A surface that mixes exposed hydrocarbon with acidic side chains sets a binder two tasks: covering the greasy parts, and finding partners for any charges it takes away from water. The site considered here, on a 2'-5' RNA ligase family protein from Halobacillus, posed both, along a helical face and the loop and strand beside it. The binder was a nanobody, numbered sequentially along its chain, as was the target. All structures and binding changes came from computer prediction, and none was measured at the bench.

Target sequence: MSRTVGVATLLSGEEKLEVLTYWNMFEIDFNSTGVQSFDSPNFGYQGGTCEDAASLKKDLEQLWAAHPSFEVNVDGFGYFEEPSPVVYLKIEKNERLAALHKDVHQLLEQHCENLFALYAPDQWVPHITLAMGDISPEDIQIFKKEYHNHAPAFTQKVDHLALVEFKKDGRVELL

Starting nanobody: QVQLQESGGGLVQPGGSLRLSCAASGTFRPFNGLGWYRQAPGKERELVASILGDGSTNYAESVEGRFTISRDNVKNTLYLQMNSLKPEDTAMYYCRDFLTRSWGQGTQVTVSS

A model of the two together, with the target as the first chain:
């Protein structure tokens, strides 16, 4: 049975709490909860449709075992307009992150079909989503006006890869 | 610019209680995410408890069941109720606003017999 899966790094510690604070602010002030389909803050590397998620998970664990942990810089707000409005935190793409992303993409090409086009190496914008799915362009303009001088900046550790499944009911489940 | 001021620290015997307060001012919006941290001598600062805008709370394992974080949005004040205090709870306690990354000046808690 085919499953839609994704590969991500989950945030932890103080950085997770900072992002969760923004998730809560978007809910309270903008009635936006689309990002909460995920259990916790994260950033994604790639996804696709997979027939054998157990085999993919095994190979993903082997791939990660060959990578030393590293850090990435998260700095400032970014915005996607298409296919729908998104507010996010920008991740600076360093050499180690780019190499890891390329390896994850290649592994998913071997295991999956219908890979997410915007996560291909030449399209990928690494990011941590703050609001999606139910935020309007008008709300984004209000957010920009209020928050343009308050953008977070922090260092995020990359110390694991997680496999998730995008369920038909909209939930995202850790595998 | 958020300004945070802790109070309520002091000397207490093991098994005793203290209530810490953190008054917040200057925030461009009230309380979306706040936490209490502590730093014992020679140790790194650690998160003790947090409360988010939706009221959800989280606690370090070492204090769960003994400490309670809460807030009063009318007074713009964060609280930490500390019960069943142990010598290991001795530390400088700080509050933090996660949105602005602001810290308070700290208040000393000393648990000693």
């Amino acid at each position: 049975m085919s499953r839609t899966v994704g590969v991500a790094t989950l945030l932890s510690g103080e950085e997770k709490l900072e992002v969760l604070t923004y998730w809560n602010m978007f809910e309270i002030d903008f009635n936006s909860t689309g990002v909460q389909s995920f259990d916790s803050p994260n950033f994604g590397y790639q996804g696709g449709t997979c027939e054998d998620a157990a085999s993919l998970k095994k190979d993903l664990e082997q791939l990660w075992a060959a990578h030393p942990s590293f850090e990435v810089n998260v700095d400032g707000f970014g915005y996607f307009e298409e296919p729908s409005p998104v507010v996010y935190l920008k991740i600076e793409k360093n050499e180690r992150l780019a190499a890891l992303h390329k390896d994850v993409h290649q592994l998913l090409e071997q295991h999956c079909e219908n890979l997410f086009a915007l996560y291909a190496p030449d399209q990928w914008v690494p990011h941590i989503t703050l609001a999606m799915g139910d935020i309007s362009p008008e709300d984004i303009q209000i957010f920009k006006k209020e928050y343009h001088n308050h953008a977070p900046a922090f260092t995020q550790k990359v110390d694991h890869l997680a496999l998730v499944e995008f369920k038909k009911d909209g939930r995202v489940e850790l595998l | 610019q958020v300004q945070l001021q802790e109070s309520g620290g002091g000397l207490v015997q093991p098994g005793g209680s203290l209530r810490l307060s953190c008054a917040a001012s200057g925030t461009f919006r009230p309380f979306n995410g706040l936490g209490w941290y502590r730093q014992a001598p020679g140790k790194e600062r650690e998160l003790v408890a947090s409360i988010l805008g939706d009221g959800s709370t989280n606690y370090a394992e070492s204090v769960e069941g003994r400490f309670t974080i809460s807030r009063d949005n009318v007074k713009n004040t964060l609280y930490l109720q500390m019960n069943s205090l142990k010598p290991e709870d001795t530390a400088m306690y700080y509050c933090r606003d996660f949105l602005t990354r602001s810290w308070g000046q700290g208040t000393q808690v000393t648990v000693s017999s």

In the starting model, the nanobody's L47, L52, F98 and L99 covered a stretch of the target made up of L17, L20, T21 and Y22. Its R29, R96 and R101 formed salt bridges with the target's D29, E14 and E18, respectively. Each variant was compared with the parent sequence, meaning the best design up to that point.

L99Y, in CDR3, was predicted to weaken binding. The leucine had rested against the target's T21 and Y22, whereas the tyrosine variant could not be placed reliably. A rigid ring with a polar tip may have suited that space less well than an aliphatic chain. The leucine stayed.

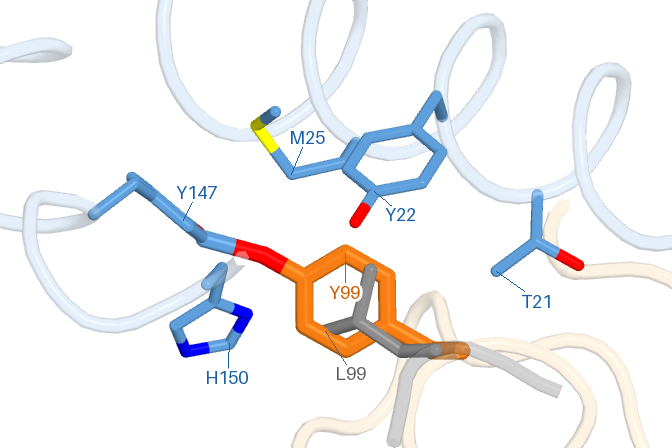
L99Y near the target's T21, Y22 and M25, with the old side chain in gray, the new one in orange and target residues in blue. Each close-up shows one of several predicted models, with close polar atoms joined by dashes; a bond that most other predictions lack is treated as absent in the text.

With P30S in CDR1 and G55D in CDR2, predicted affinity rose. Neither position touched the target consistently, before or after, and hydrogen bonds from the nanobody's R29 and D54 to the target's Y147 and N24 disappeared. The contacts therefore did not explain the gain, although exchanging proline and glycine can alter a loop's preferred shape. Both replacements entered the parent sequence.

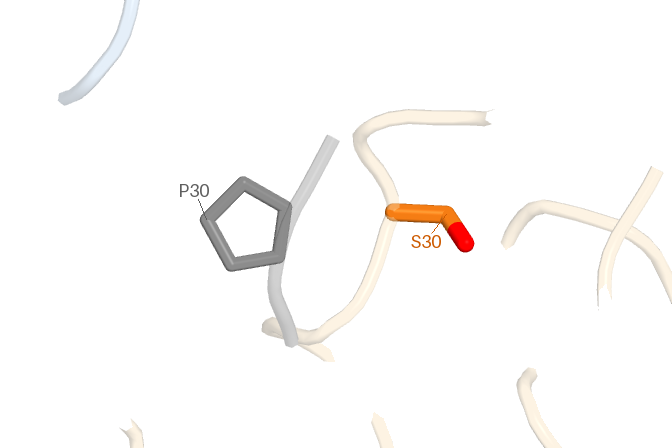
P30S, with the old binder laid onto the new pose and no target residue close enough to draw.

D54L made predicted binding much weaker and was discarded. The CDR2 aspartate had only grazed the target's N24, yet the variant had no dependable pose. Aspartate often stabilizes turns and is comfortable in water, so its value may have lain in supporting the loop.

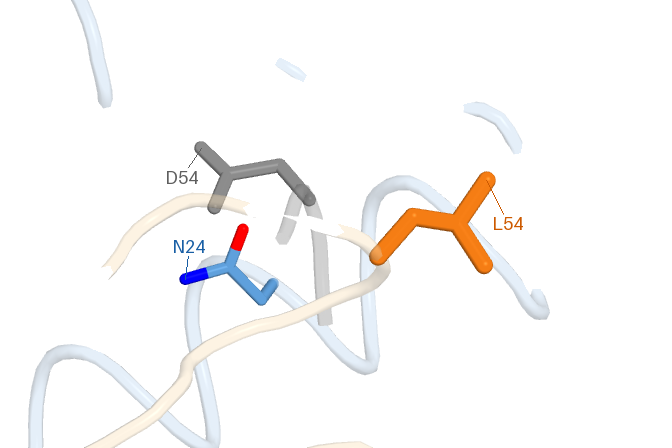
D54L beside the target's N24, with the variant laid onto the earlier design's pose.

F28I, in CDR1, left predicted affinity essentially unchanged. The phenylalanine had lain against the target's Y147 and H150, while the isoleucine made no lasting contact. That aromatic contact apparently contributed little, but with nothing gained, F28 remained.

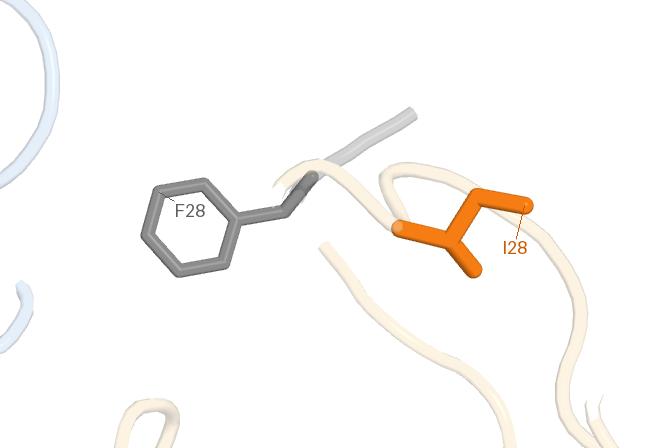
F28I, with the old binder laid onto the new pose and no target residue within drawing range.

N32F, also in CDR1, was predicted to boost binding. The asparagine had merely brushed the target's T21, N24, M25 and I28. The phenylalanine settled against N24, M25, I28 and D29, and the nanobody's L99 gained a backbone hydrogen bond to the target's Y22. A nonpolar side chain probably covered the methionine and isoleucine better than a small amide could. This variant became the parent sequence.

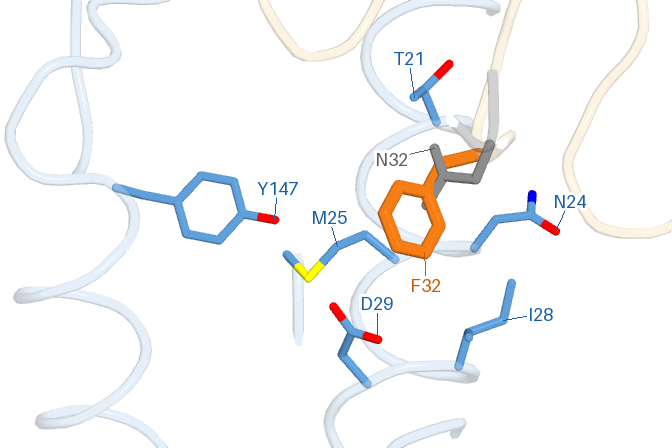
N32F among the target's N24, M25, I28 and D29.

The pair G53P and R96K scored below the parent sequence and was dropped. The proline pressed on the target's T21 and N24, where glycine had only skimmed N24 and I28, and the lysine preserved the salt bridge to E14. The nanobody's F28 regained Y147 and H150, but its F98 lost T21 and its L99 lost the hydrogen bond to Y22. A stiffer CDR2 or the altered cation could each have disturbed the fit.

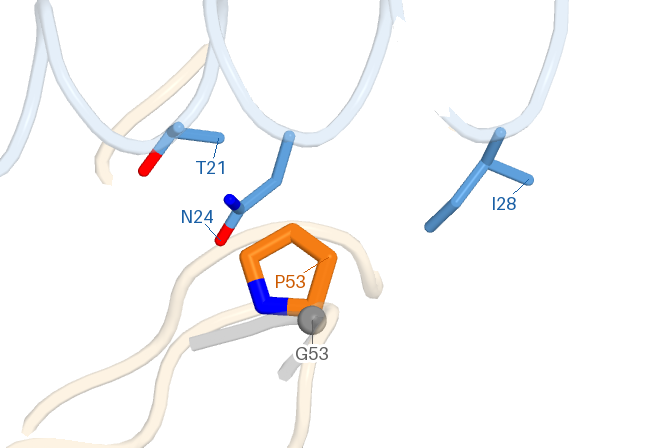
G53P near the target's T21, N24 and I28.

When L52Y was combined with R96Y, predicted affinity fell sharply, and no trustworthy complex emerged. The leucine had covered the target's L20 and the arginine had paired with E14. The variant thus added bulk at a nonpolar contact and removed a counter-charge, and either could have been responsible. Neither replacement was kept.

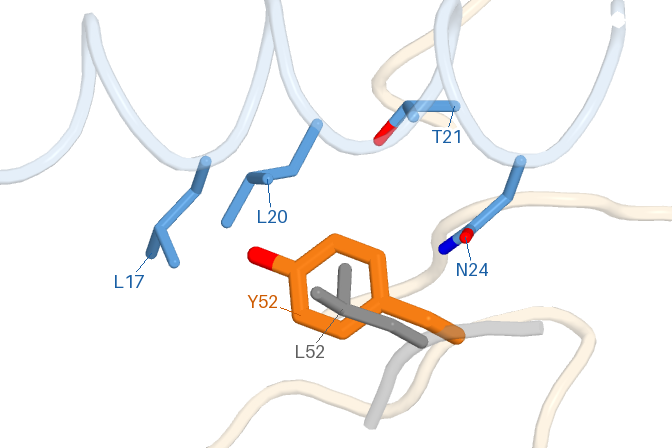
L52Y near the target's L17, L20, T21 and N24.

S50I with G53A, both in CDR2, was predicted to diminish binding. Isoleucine touched the target's L17 as serine had, and alanine stayed as loosely engaged with N24 and I28 as glycine. The nanobody's L47, L52 and N58 picked up contacts, but its F98 lost L17 and its R29 lost the salt bridge to the target's D29. The added bulk seemed to rearrange the interface without improving it, and the parent sequence stood.

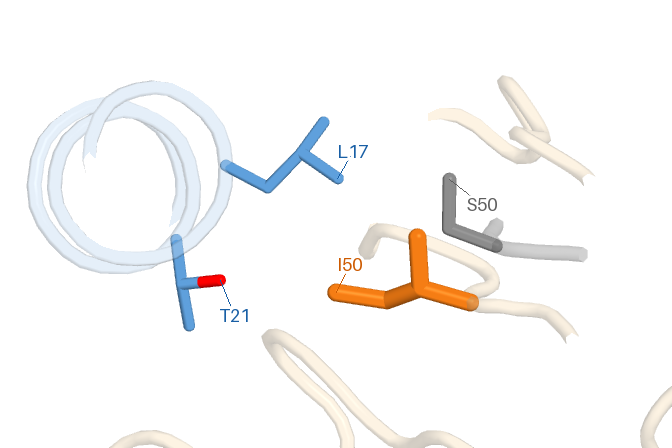
S50I beside the target's L17 and T21.

Predicted binding was far weaker with S50K, which was also set aside. The serine had sat against the target's L17, and the lysine variant found no convincing pose. A long, charged side chain would be awkward to bury against leucine, and the two variants at this position together suggested that room was limited.

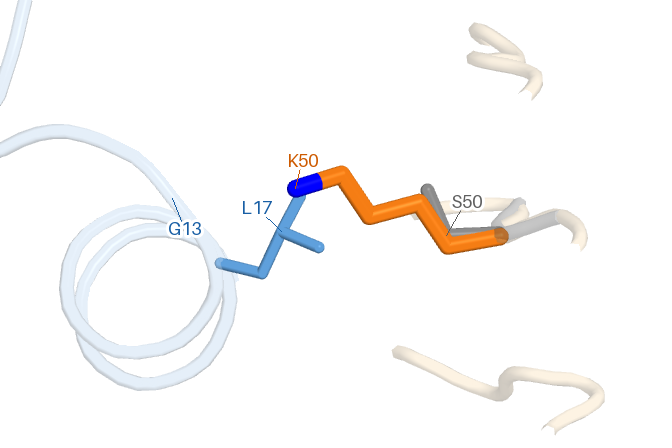
S50K near the target's G13 and L17, with the variant laid onto the earlier design's pose.

R29K, L99M and R101Y together were predicted to strengthen binding. The arginine at 29 had bridged to the target's D29 and E146, and the lysine kept only E146. Methionine covered the same T21, Y22, M25 and Y147 as leucine, without the backbone hydrogen bond. At 101, tyrosine exchanged the salt bridge with the target's E18 for a hydrogen bond, lay against E18 and P152, and retained the bond to the backbone of A153. This variant alone could not apportion the credit, and all three replacements were carried forward.

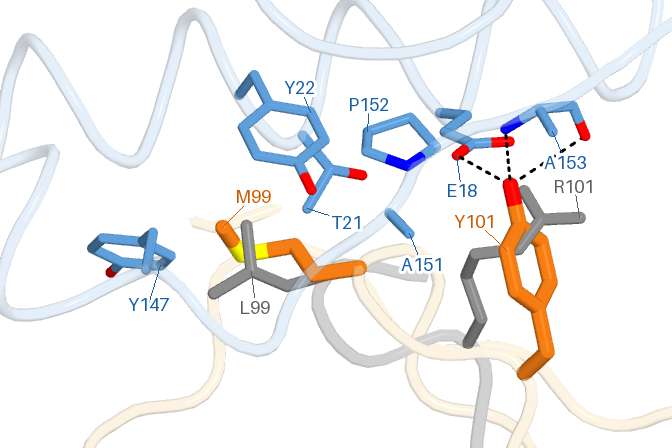
L99M and R101Y near the target's E18, T21, Y22, Y147 and P152.

Reversing just one of them, with M99L, caused predicted affinity to fall steeply. Leucine still reached the target's T21, Y22 and Y147 but no longer M25. This isolated methionine as important in this sequence, perhaps because its unbranched, flexible chain adapted to the surface more closely. M99 was retained.

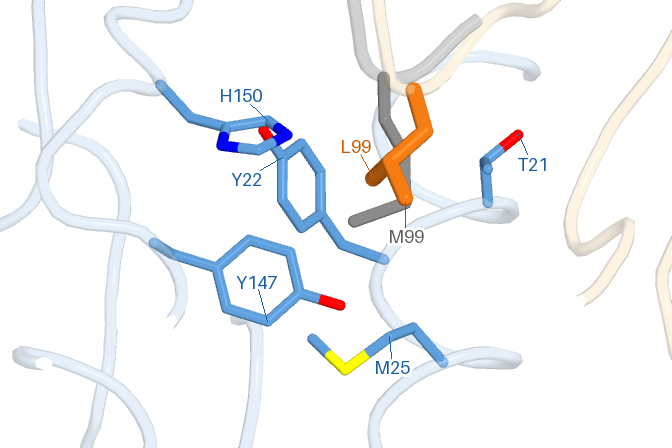
M99L among the target's T21, Y22, M25 and Y147.

F32I scored above the parent sequence and replaced it. The phenylalanine had by then been touching the target's M25, I28 and D29, while the isoleucine engaged T21, N24, M25 and I28. The nanobody's G53 gained a backbone hydrogen bond to N24, its K29 reached Y147 and its L52 reached L17, although F98 lost T21. A more compact side chain may have let the neighboring loops settle closer while keeping the nonpolar patch covered.

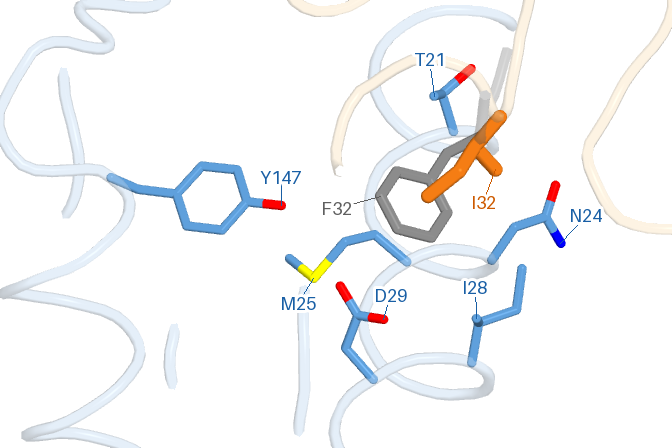
F32I among the target's T21, N24, M25 and I28.

M99L, now made alongside I32, was predicted to weaken binding. Leucine kept the target's T21 and Y22, traded Y147 for M25 and formed a backbone hydrogen bond to H150. The nanobody's F98 regained T21, but its K29 lost Y147 and its Y101 lost the bond to A153. Since leucine did reach M25 here, that contact could not account for methionine's advantage, and overall fit was the likelier reason. Methionine stayed.

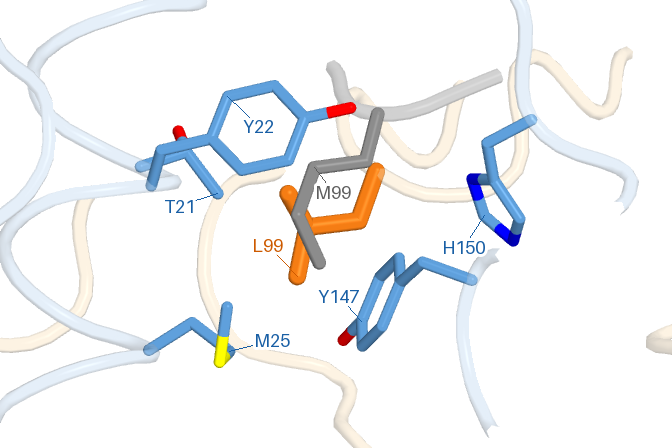
M99L near the target's T21, Y22, M25, Y147 and H150.

L52I with R96L scored far below the parent sequence and gave no reliable pose. The leucine at 52 had covered the target's L17 and L20, and the arginine had bridged to both E14 and E18. Leaving those glutamates without their cation was a plausible cause, though the altered branching at 52 could not be excluded. Both original residues remained.

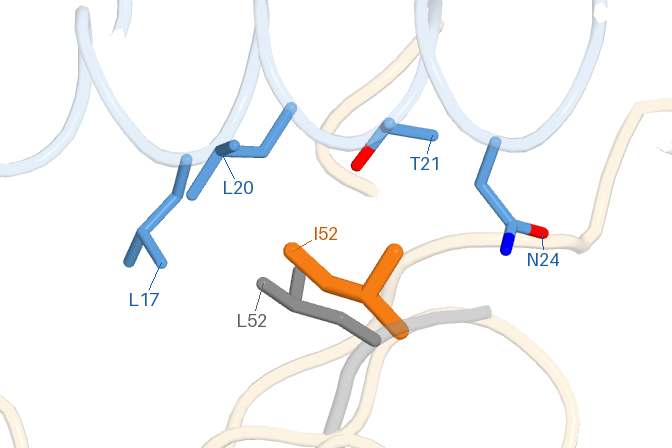
L52I near the target's L17, L20, T21 and N24.

Combining K29R with M99L was predicted to diminish binding greatly. The arginine turned to the target's D29, abandoning the lysine's contacts with E146 and Y147. The leucine kept T21 and Y22 and hydrogen-bonded to H150 through the backbone, but it too lost Y147. Uncovering that aromatic ring from both positions may have cost more than M99L alone, and the pair was rejected.

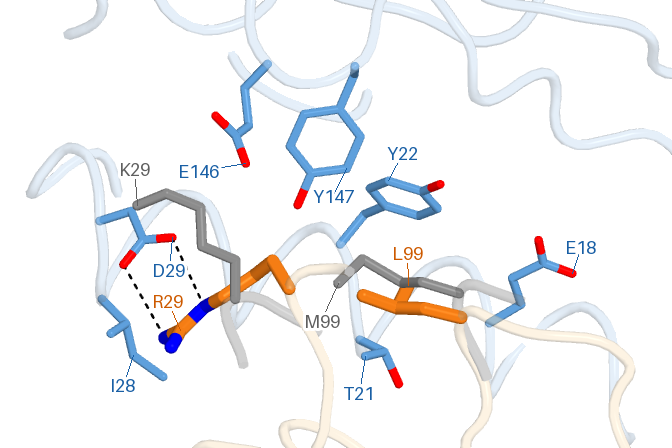
M99L and K29R near the target's T21, Y22, D29, E146 and Y147.

With K29G, I32S and Y101G, predicted affinity fell a long way, and the nanobody could not be positioned with any certainty. These replacements removed the side chains that had met the target's E146 and Y147, its M25 and I28, and its E18 and P152. So much was stripped at once that no single loss could be blamed. The parent sequence was unchanged.

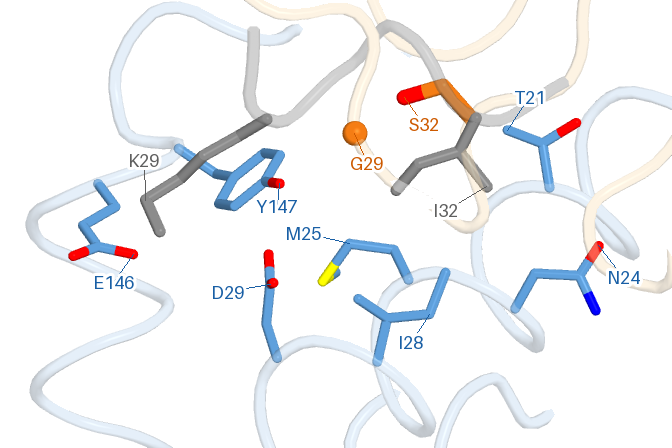
I32S and K29G near the target's M25, I28, E146 and Y147, with the variant laid onto the earlier design's pose.

K29R with Y101R made no clear difference to predicted binding. R29 paired with the target's D29 in place of E146 while still touching Y147. R101 formed a salt bridge with E18, giving up the tyrosine's contacts with P152 and A153. The nanobody's F28 returned to Y147 and H150, while its I32 lost I28 and its R96 lost E18. These exchanges seemed to balance, suggesting that methionine had supplied much of the earlier triple variant's gain. K29 and Y101 stayed.

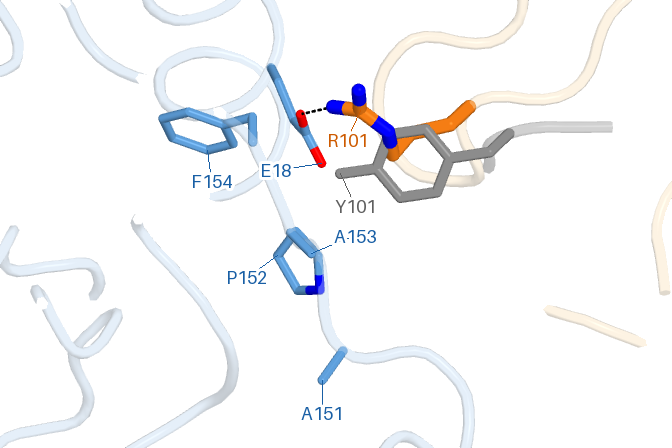
Y101R near the target's E18, P152 and A153.

G53F was predicted to weaken binding severely and was not adopted. The glycine had formed a backbone hydrogen bond to the target's N24, and the phenylalanine variant yielded no credible pose. A ring probably obstructed that close approach or strained the loop, consistent with the poorer predictions for the paired variants containing proline or alanine here.

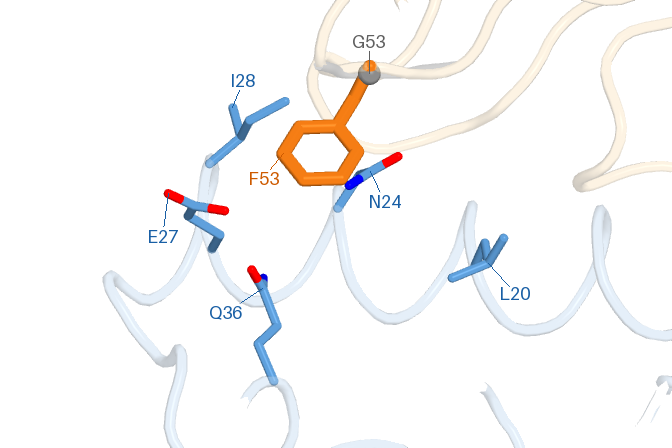
G53F near the target's L20, N24, E27 and I28, with the variant laid onto the earlier design's pose.

The best design overall carried R29K, P30S, N32I, G55D, L99M and R101Y. Its predicted binding was far stronger than that of the starting nanobody, and its interface was modelled with confidence.

Final nanobody: QVQLQESGGGLVQPGGSLRLSCAASGTFKSFIGLGWYRQAPGKERELVASILGDDSTNYAESVEGRFTISRDNVKNTLYLQMNSLKPEDTAMYYCRDFMTYSWGQGTQVTVSS

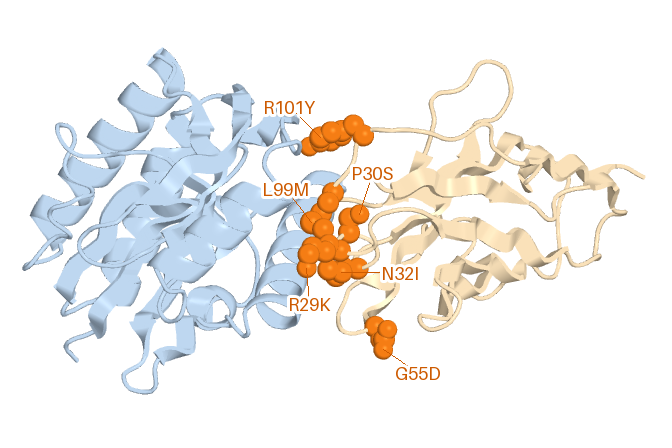
The final complex, with the target in pale blue, the binder in pale orange and side chains that differ from the start as orange spheres.

For this target, the predictions favored well-fitted aliphatic side chains over the helical face. The clearest cases were the nanobody's I32, against the target's T21, N24, M25 and I28, and its M99, against T21, Y22 and Y147. The nanobody's L52 and F98 completed the cover over L17 and L20, while glycine at 53 allowed a backbone hydrogen bond to N24.

Around that center, the favored designs gave the target's acids partners. The nanobody's R96 bridged E14 and E18, although it was never replaced on its own, and its framework residue Y37 hydrogen-bonded to E14. Lysine at 29 with tyrosine at 101 served about as well as arginine at both. The predictions argued against leucine or tyrosine at 99, bulk at 53, a long charged side chain at 50 and leucine in place of D54, and cautioned against changing L52 and R96 together or trimming positions 29, 32 and 101 at once.